# An antibody against PafB, one mutation at a time

The antibody covers a patch of β-strands and neighbouring loops on PafB, a protein from Mycobacteriales. The surface mixes charged and polar side chains with small nonpolar ones and exposed backbone.

Target sequence: MTPIGPAGATTVPAGVDLRSIVAQKVTEVPTGEQATVWVAEGRATALRRAGRSAGPRQLGGRDGEVIELEIRSSDRLAREITGYGADAIVLQPGSLRDDVLARLRAQAGALA

Starting antibody Fv: VH: EVQLVESGGGVVQPGGSLRLSCAASGFTFDSFRMSWIRQAPGKGLEWVSGITGSGDLIYYRDSVKGRFTISRDNSRKTLYLQMNSLRAEDTAVYYCARNGWLGGVRIFFLYWGQGTTVTVSS VL: DIVMTQTPLSLPVTPGEPASISCRSNQDQSDSDGNSYVEWYLQKPGQSPRLLIYKDSKRFSGVPDRFSGSGAGTDFTLRISRVEAEDVGVYYCMQESVTQDTFGQGTKVDIK

In silico complex, binder last:
């Protein structure tokens, strides 16, 4: 359910100044990257408000929902998700999931 | 540069099957919800199906439920549409499109492929 | 189901003059923040659609400022302040929802 921009142009349409449009897009085009995160029911309210629900899902016997969030800063998002512990689980992308897992392991090692 | 390239279209008889593919490059594929959108000859745009970045949740328009299956292979950066029990009204150009967020604003279709043509004729 | 109704379906225009396209939803899809999320696309002959306007009135990067969007609730308008020859094509509004997206029928803009 995402808005659509023009294709990366394998054809150049007549009467369109694609060089001007491309130059503008290169300097200002947002990436739109997002994370898919499972959130436990009634938990991690700030993440839930920052994103869009993709629907309910049970994970590990707990009720919750899958949310989709824009990744504006991968480092800040990883830190925030780590703070929720088991109440927020990164499903994708793999790089964010691995980062959060590494942070959680570091926290567990520091307590031990 | 973001690129989406559809393939797998062709001519089939009613009741036949086709599998469409969309090869993605230039972005972190598993970070985006993806959609299929179609356009019958001389007609408007029609959303067909969507899938979350993880593949955990899937959505269909009613007229294709039970006949079409969307899927994705994030390791191969490829989106699929398996189309079974094809009907004349499924004749269209099929586009894959990338969904996402834009600066905290809800999802819209920024990038489209060039489309692949499916013709169902008796 | 959400239905988006565009008027007119065909819009012959004279270059240099304004043009206006109306889009009406049968349901108010404003979310909890009070915003609706209507988008406008242009499809030029032989091309894939491209995004012009998102979130009702926000112009996407690289779109000329002669394009503007307005509206709220169920009624939305795309305006071209001075039509140029390269503006010919079919314009679509779209409203997204959690489980599906819905396009209007399209408005064919053509030079008289």
């Amino acid at each position: 359910m995402t808005p659509i921009g023009p294709a990366g142009a394998t054809t150049v349409p007549a009467g369109v100044d694609l060089r001007s449009i491309v130059a503008q897009k290169v300097t200002e085009v947002p990436t739109g990257e997002q994370a898919t995160v499972w959130v436990a029911e009634g938990r991690a309210t700030a993440l839930r408000r920052a994103g869009r629900s993709a629907g309910p899902r049970q994970l590990g016997g707990r009720d919750g929902e899958v949310i989709e969030l824009e990744i504006r800063s991968s480092d800040r998002l990883a830190r925030e998700i780590t703070g929720y512990g088991a109440d927020a689980i990164v499903l994708q992308p793999g790089s964010l999931r691995d980062d959060v897992l590494a942070r959680l392991r570091a926290q567990a090692g520091a307590l031990a | 540069e973001v690129q989406l390239v559809e393939s797998g279209g062709g001519v089939v008889q009613p009741g036949g099957s086709l599998r469409l593919s969309c090869a993605a490059s230039g972005f972190t594929f598993d970070s985006f919800r993806m959609s299929w959108i179609r356009q019958a000859p001389g007609k408007g745009l029609e959303w067909v199906s969507g899938i979350t970045g993880s593949g955990d949740l899937i959505y269909y328009r009613d007229s294709v439920k039970g006949r079409f299956t969307i899927s994705r292979d994030n390791s191969r950066k490829t989106l699929y549409l398996q189309m079974n029990s094809l009907r004349a009204e499924d004749t269209a150009v099929y586009y894959c499109a990338r969904n996402g967020w834009l600066g905290g604003v809800r999802i819209f279709f920024l990038y489209w492929g060039q489309g692949t043509t499916v013709t169902v004729s008796s | 189901d959400i239905v988006m109704t565009q008027t007119p379906l065909s819009l012959p225009v004279t270059p240099g003059e304004p043009a206006s396209i109306s889009c009406r939803s049968n349901q108010d899809q404003s979310d909890s923040d009070g915003n609706s999320y209507v988008e406008w696309y242009l499809q030029k002959p032989g091309q894939s659609p491209r995004l012009l306007i998102y979130k009702d009135s926000k112009r996407f990067s690289g779109v000329p400022d002669r394009f503007s969007g307005s509206g709220a609730g169920t009624d939305f308008t795309l305006r071209i302040s001075r039509v140029e020859a390269e503006d010919v094509g079919v314009y679509y509004c779209m409203q997204e929802s959690v489980t599906q997206d819905t396009f209007g029928q399209g408005t064919k803009v053509d030079i008289k």

All structures here are predictions, and every effect on binding is computed from them rather than measured. Numbering runs sequentially along each chain, without an antibody numbering scheme. Antibody residues are labelled heavy or light. Each candidate is built on the best design so far, the baseline, and compared with it.

At the start, heavy CDR-H1 lies along target G32 to Q34 and reaches target Q92 to G94. Heavy CDR-H2 covers target A54 to R57, while heavy CDR-H3 meets target Q34, R52 and E68 to E70.

## The heavy CDR-H2 and CDR-H3 loops

The first candidate, heavy G53D, ranks about level with the starting design, which remains the baseline. The glycine only grazes target T36, E68 and Q92. With aspartate the antibody adopts a different pose, where the new residue forms a salt bridge with target R79 and a backbone hydrogen bond to target D75, despite lying near that residue's like charge. These contacts belong to another site and bring no predicted advantage.

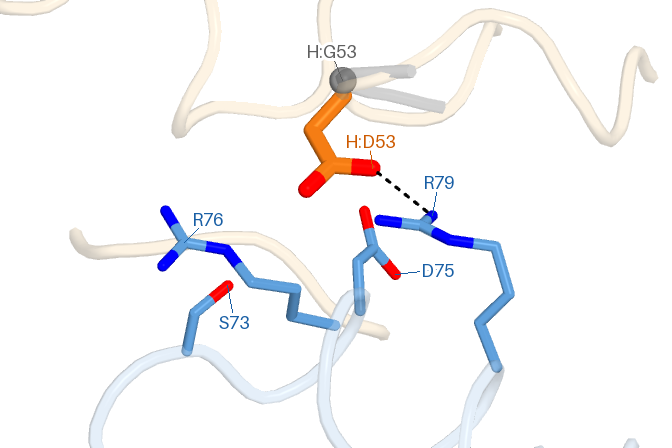
Heavy G53D near target D75 and R79, with the old binder laid onto the new pose; in close-ups the old side chain is gray, the new one orange and the target blue. Dashes in these pictures mark polar contacts in a single prediction; the text goes by what most predictions agree on, which may be fewer bonds.

Heavy G104A + I107K ranks far lower and is dropped. In the baseline, the backbone of heavy G104 hydrogen-bonds to target E70, and heavy I107 rests against target R52. The candidate has no reliable pose. Alanine may restrict the loop's shape, or lysine may be repelled by the target arginine, but the two effects cannot be separated.

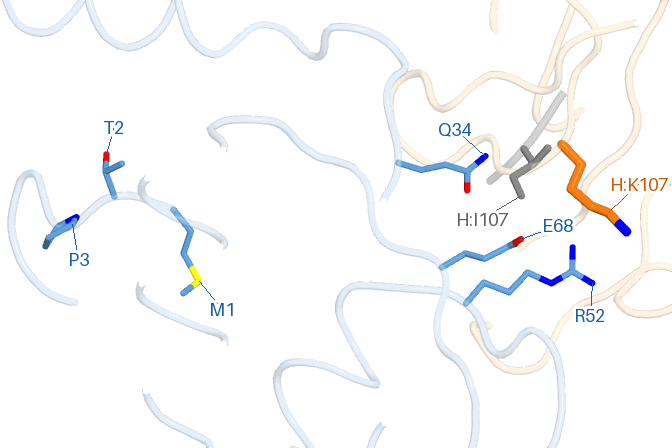
Heavy I107K, with target residues including Q34, R52 and E68.

With heavy W101M + F108P, the modelled interaction gets weaker, so the baseline stands. Heavy W101 hydrogen-bonds to target Q34 and spreads over target G51, R52 and E68 to E70, whereas heavy F108 has no consistent target contact. No dependable pose emerges. Losing the broad ring could be responsible, as could a proline that distorts the loop.

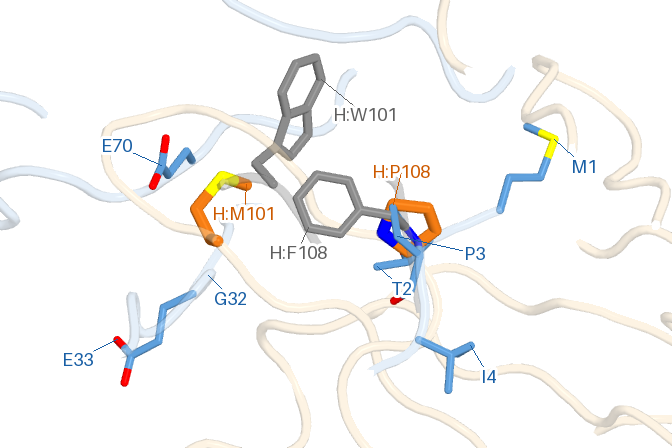
Heavy W101M + F108P, laid onto the earlier design's pose, with target residues including G32, E33 and E70.

## Light CDR-L1 and the heavy loops around target Q34

Light Q29R ranks higher and becomes the baseline. Neither side chain holds a steady contact with the target, so local contacts do not explain the gain. The pose shifts, however: heavy N99 now hydrogen-bonds to target Q34, heavy R106 forms a salt bridge with target E68, and light Y37 settles against target R52. Heavy R33 leaves the like charge of target R52, while heavy S31 and F32 lose some packing. The benefit is presumably indirect.

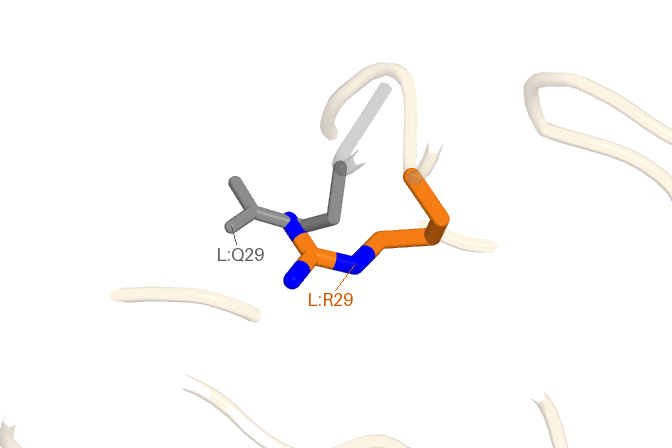
Light Q29R, with the old binder laid onto the new pose and no target residue close enough to draw.

Heavy R33P is expected to hurt badly and is set aside. The arginine makes a salt bridge with target E68, and without it the antibody cannot be placed with confidence. Proline removes the positive charge and also constrains the backbone, and either could matter.

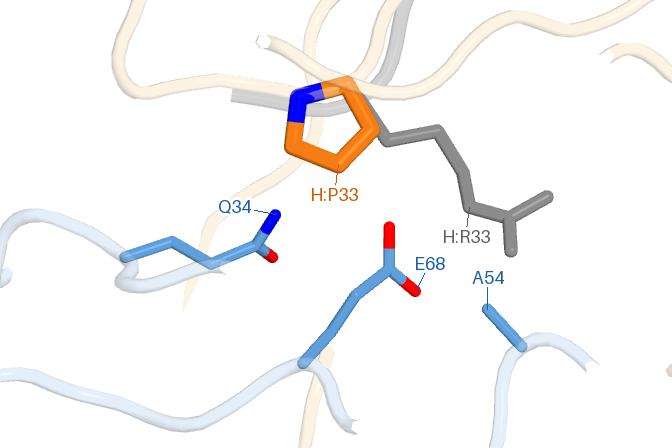
Heavy R33P, laid onto the earlier design's pose, with target Q34, A54 and E68.

Heavy G100T ranks better and is carried forward. The glycine brushes target T31, and the threonine brushes both target T31 and G32. As the pose adjusts, heavy D30 gains a hydrogen bond to the backbone of target G94, and heavy S31 and F32 recover their packing on target E33 and G32, though heavy W101 slips off target E68. Threonine is less flexible than glycine and may help by steadying the loop.

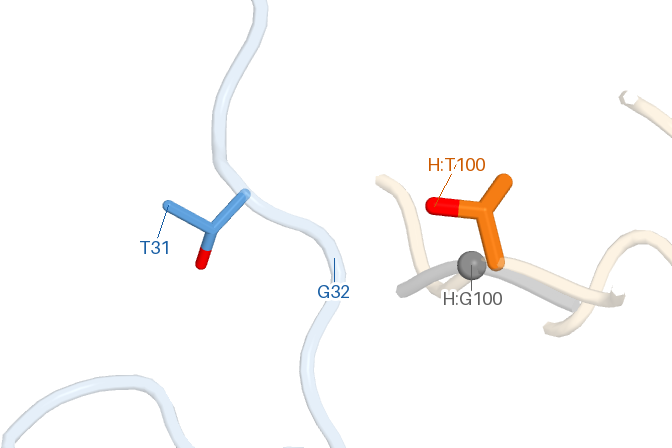
Heavy G100T beside target T31 and G32.

## The strands around target R52, A54 and E68

Heavy Y59S leaves the ranking essentially unchanged, and the baseline keeps its tyrosine. That residue hydrogen-bonds to the backbone of target A54, while the shorter serine makes no lasting contact. The bond appears dispensable, perhaps because water can replace it.

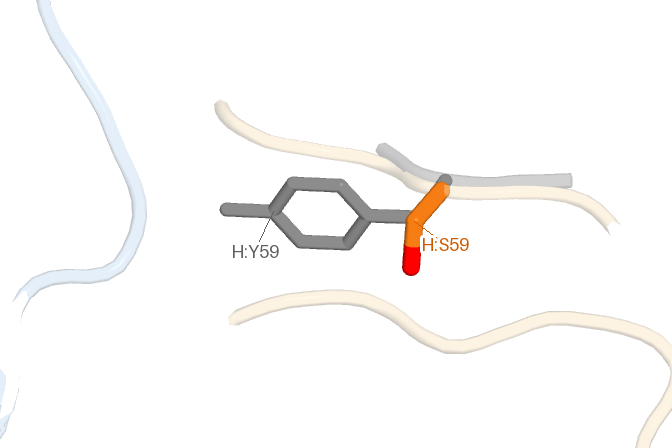
Heavy Y59S, with the old binder laid onto the new pose and no target residue close enough to draw.

For heavy R106Y, the modelled interaction gets much weaker, and the mutation is discarded. Arginine lies against target R52 and pairs with target E68, whereas tyrosine keeps neither contact. The pose moves, taking heavy D30 away from target P93 and G94 and heavy S54 away from target L91. The salt bridge may therefore help position the whole antibody.

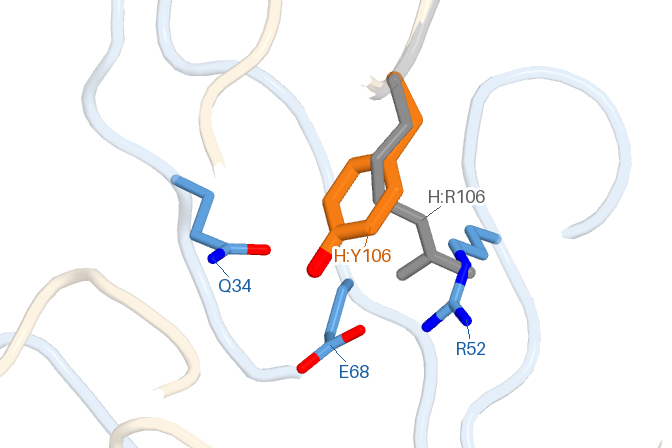
Heavy R106Y near target Q34, R52 and E68, with the old binder laid onto the new pose.

Heavy W101Y ranks far worse, so tryptophan stays. In this baseline it packs against target G32, Q34, R52, L69 and E70, with hydrogen bonds to target Q34 and the backbone of target G32. Tyrosine retains only the packing on target E70, and the shifted pose also breaks the bond from heavy N99 to target Q34. A smaller aromatic ring apparently cannot span the same surface.

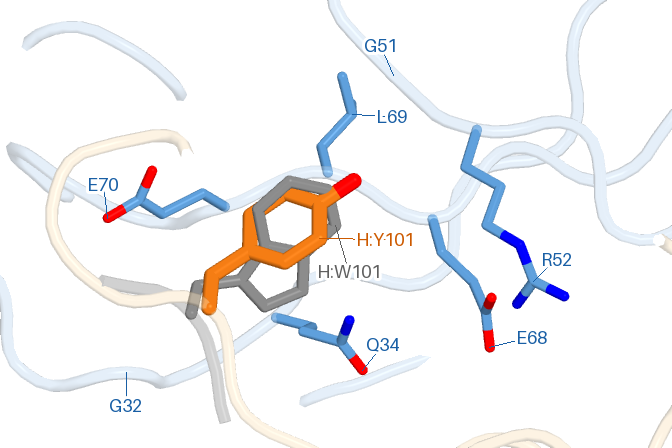
Heavy W101Y among target residues including Q34, R52, L69 and E70.

Heavy G53A is expected to help and joins the baseline. Where glycine only skims target T36 and Q92, alanine packs against target Q92. The pose shifts and heavy W101 regains target E68, although heavy S31 loses its backbone bond to target Q34 and heavy S54 leaves target T36 and Q92. A methyl group seems to fit a small gap here, unlike the larger, charged aspartate that came with a different pose.

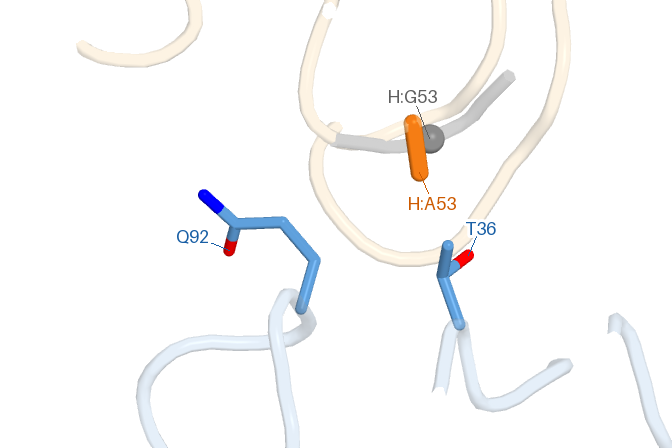
Heavy G53A beside target T36 and Q92.

Tried on this new baseline, heavy W101Y ranks lower and is again left out. The pose moves, and tyrosine packs only against target Q34 and L69, giving up the tryptophan's hydrogen bonds and its reach to target G32, R52, E68 and E70. The surviving contacts differ from last time, but both results suggest that this site needs the larger ring.

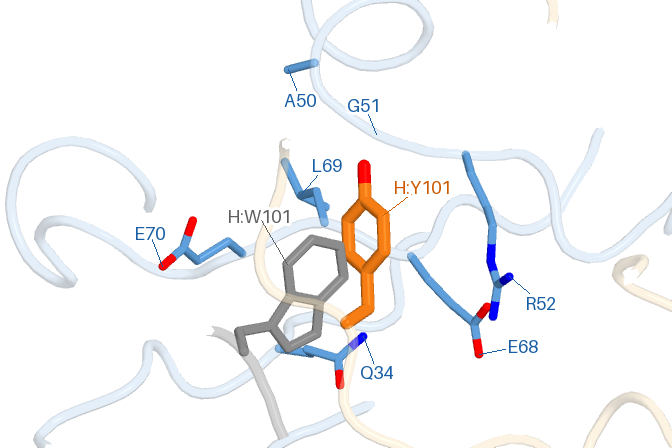
Heavy W101Y near target Q34, R52, L69 and E70, with the old binder laid onto the new pose.

## The target loop from T31 to E33 and the adjoining strands

Heavy F32Y makes no clear difference to the ranking and is not adopted. Tyrosine preserves the phenylalanine's packing on target G32 and E33 and adds hydrogen bonds to the backbone of target T31 and E33. Meanwhile, heavy S31 loses contact with target E33, and light V98 with target A54. The gains and losses may cancel.

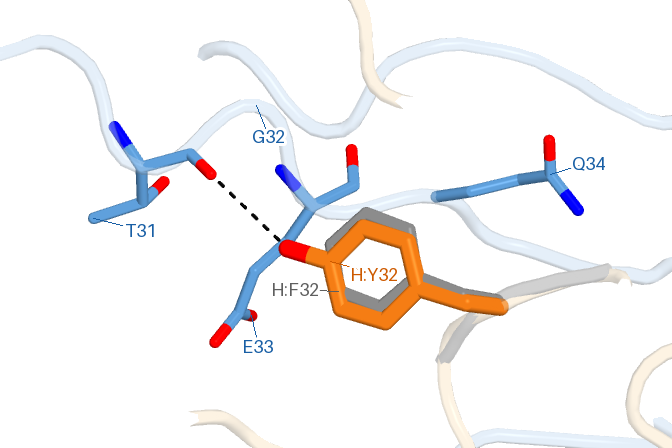
Heavy F32Y along target T31, G32, E33 and Q34.

With heavy F32Y + T52I, the modelled interaction gets stronger, and both mutations enter the baseline. Heavy Y32 keeps the ring's packing and hydrogen-bonds to the backbone of target G32 and E33. Heavy T52 lightly touches target A54 and E68, and isoleucine extends that light contact to target T36 and V66. The pose shifts, parting heavy S31 from target E33 and heavy L57 from target G55. Since heavy F32Y alone was neutral, the isoleucine probably contributes, perhaps through a better nonpolar fit. Whether it needs the tyrosine is untested.

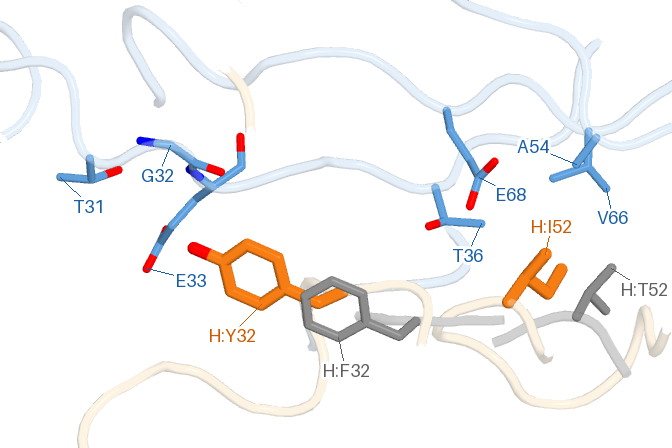
Heavy F32Y + T52I, with target T31 to E33, T36, A54, V66 and E68.

## The polar contacts at target Q34 and E68

Heavy R106Y, repeated on this baseline, ranks worse and is not kept. This time tyrosine does pack against target R52, and it avoids the arginine's like-charge pairing there, but the salt bridge with target E68 is gone. In the altered pose, heavy R33 approaches the like charge of target R52, while heavy W101, light Y37 and light V98 each lose packing. Both attempts point to a need for the positive charge.

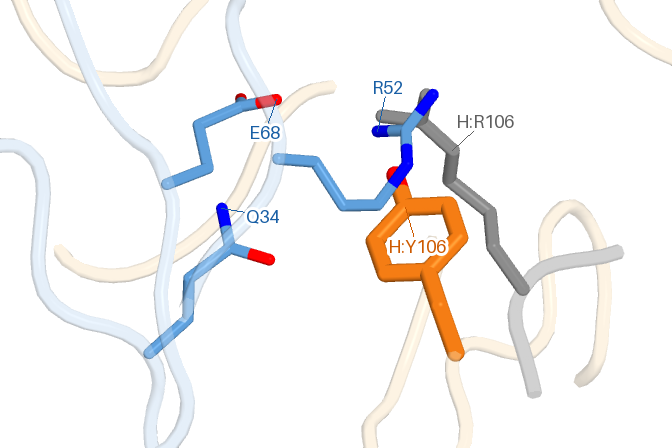
Heavy R106Y beside target Q34, R52 and E68.

Heavy N99D ranks far lower, leaving the baseline in place. Asparagine hydrogen-bonds to target Q34, and the aspartate candidate yields no trustworthy pose. The side chains are similar in shape, so the likely cause is the lost amide donor or the added negative charge near an acidic surface.

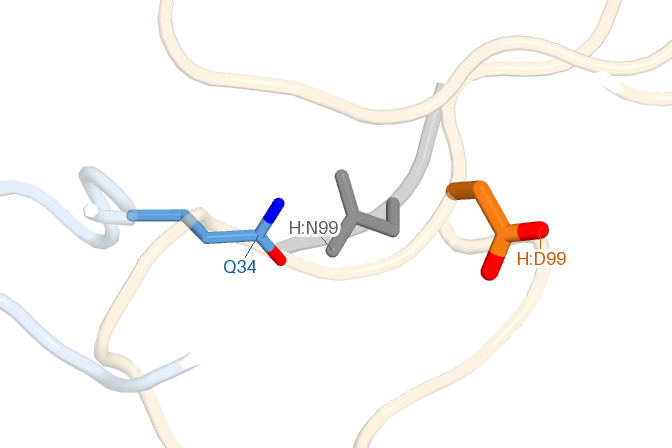
Heavy N99D, laid onto the earlier design's pose, with target Q34.

Heavy R33L is expected to hurt severely and is dropped. Leucine cannot replace the arginine's salt bridge with target E68, and the predicted pose is unreliable. Because leucine lacks proline's backbone constraint, the two results together implicate the loss of the arginine itself.

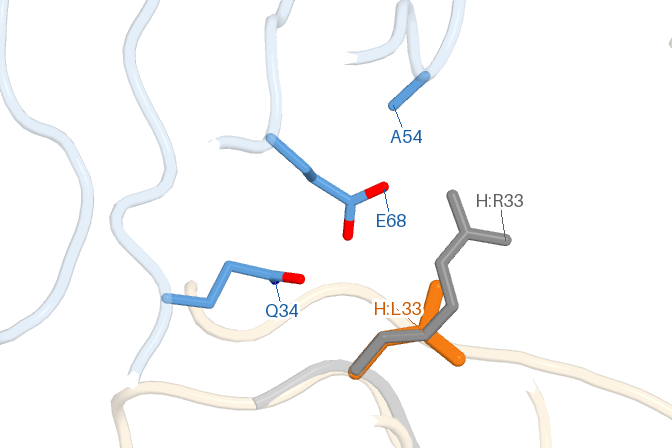
Heavy R33L, laid onto the earlier design's pose, with target Q34, A54 and E68.

## The whole interface

The best design carries light Q29R and heavy F32Y + T52I + G53A + G100T. It ranks far higher than the start, and its interface is predicted with confidence.

Final antibody Fv: VH: EVQLVESGGGVVQPGGSLRLSCAASGFTFDSYRMSWIRQAPGKGLEWVSGIIASGDLIYYRDSVKGRFTISRDNSRKTLYLQMNSLRAEDTAVYYCARNTWLGGVRIFFLYWGQGTTVTVSS VL: DIVMTQTPLSLPVTPGEPASISCRSNQDRSDSDGNSYVEWYLQKPGQSPRLLIYKDSKRFSGVPDRFSGSGAGTDFTLRISRVEAEDVGVYYCMQESVTQDTFGQGTKVDIK

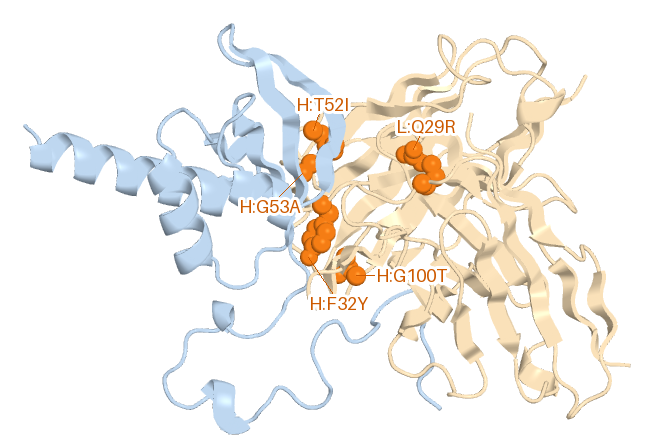
The final complex, with the target pale blue, the binder pale orange and side chains that differ from the start as orange spheres.

The predictions favor a core built around target Q34, R52 and E68. It calls for arginines at heavy 33 and 106 to pair with target E68, tryptophan at heavy 101 to cover the strands, and a neutral amide at heavy 99 to bond with target Q34. Light Y37 and E96 meet target R52, and heavy D56 pairs with target R57, though these residues were never varied.

Around that core, the predictions favor modest additions: alanine at heavy 53, threonine at heavy 100, and isoleucine at heavy 52 together with tyrosine at heavy 32. Arginine at light 29 is also preferred, apparently indirectly, while heavy 59 tolerates serine. The changes to avoid are removing either core arginine, shrinking the tryptophan, making heavy 99 acidic, and combining heavy G104A + I107K.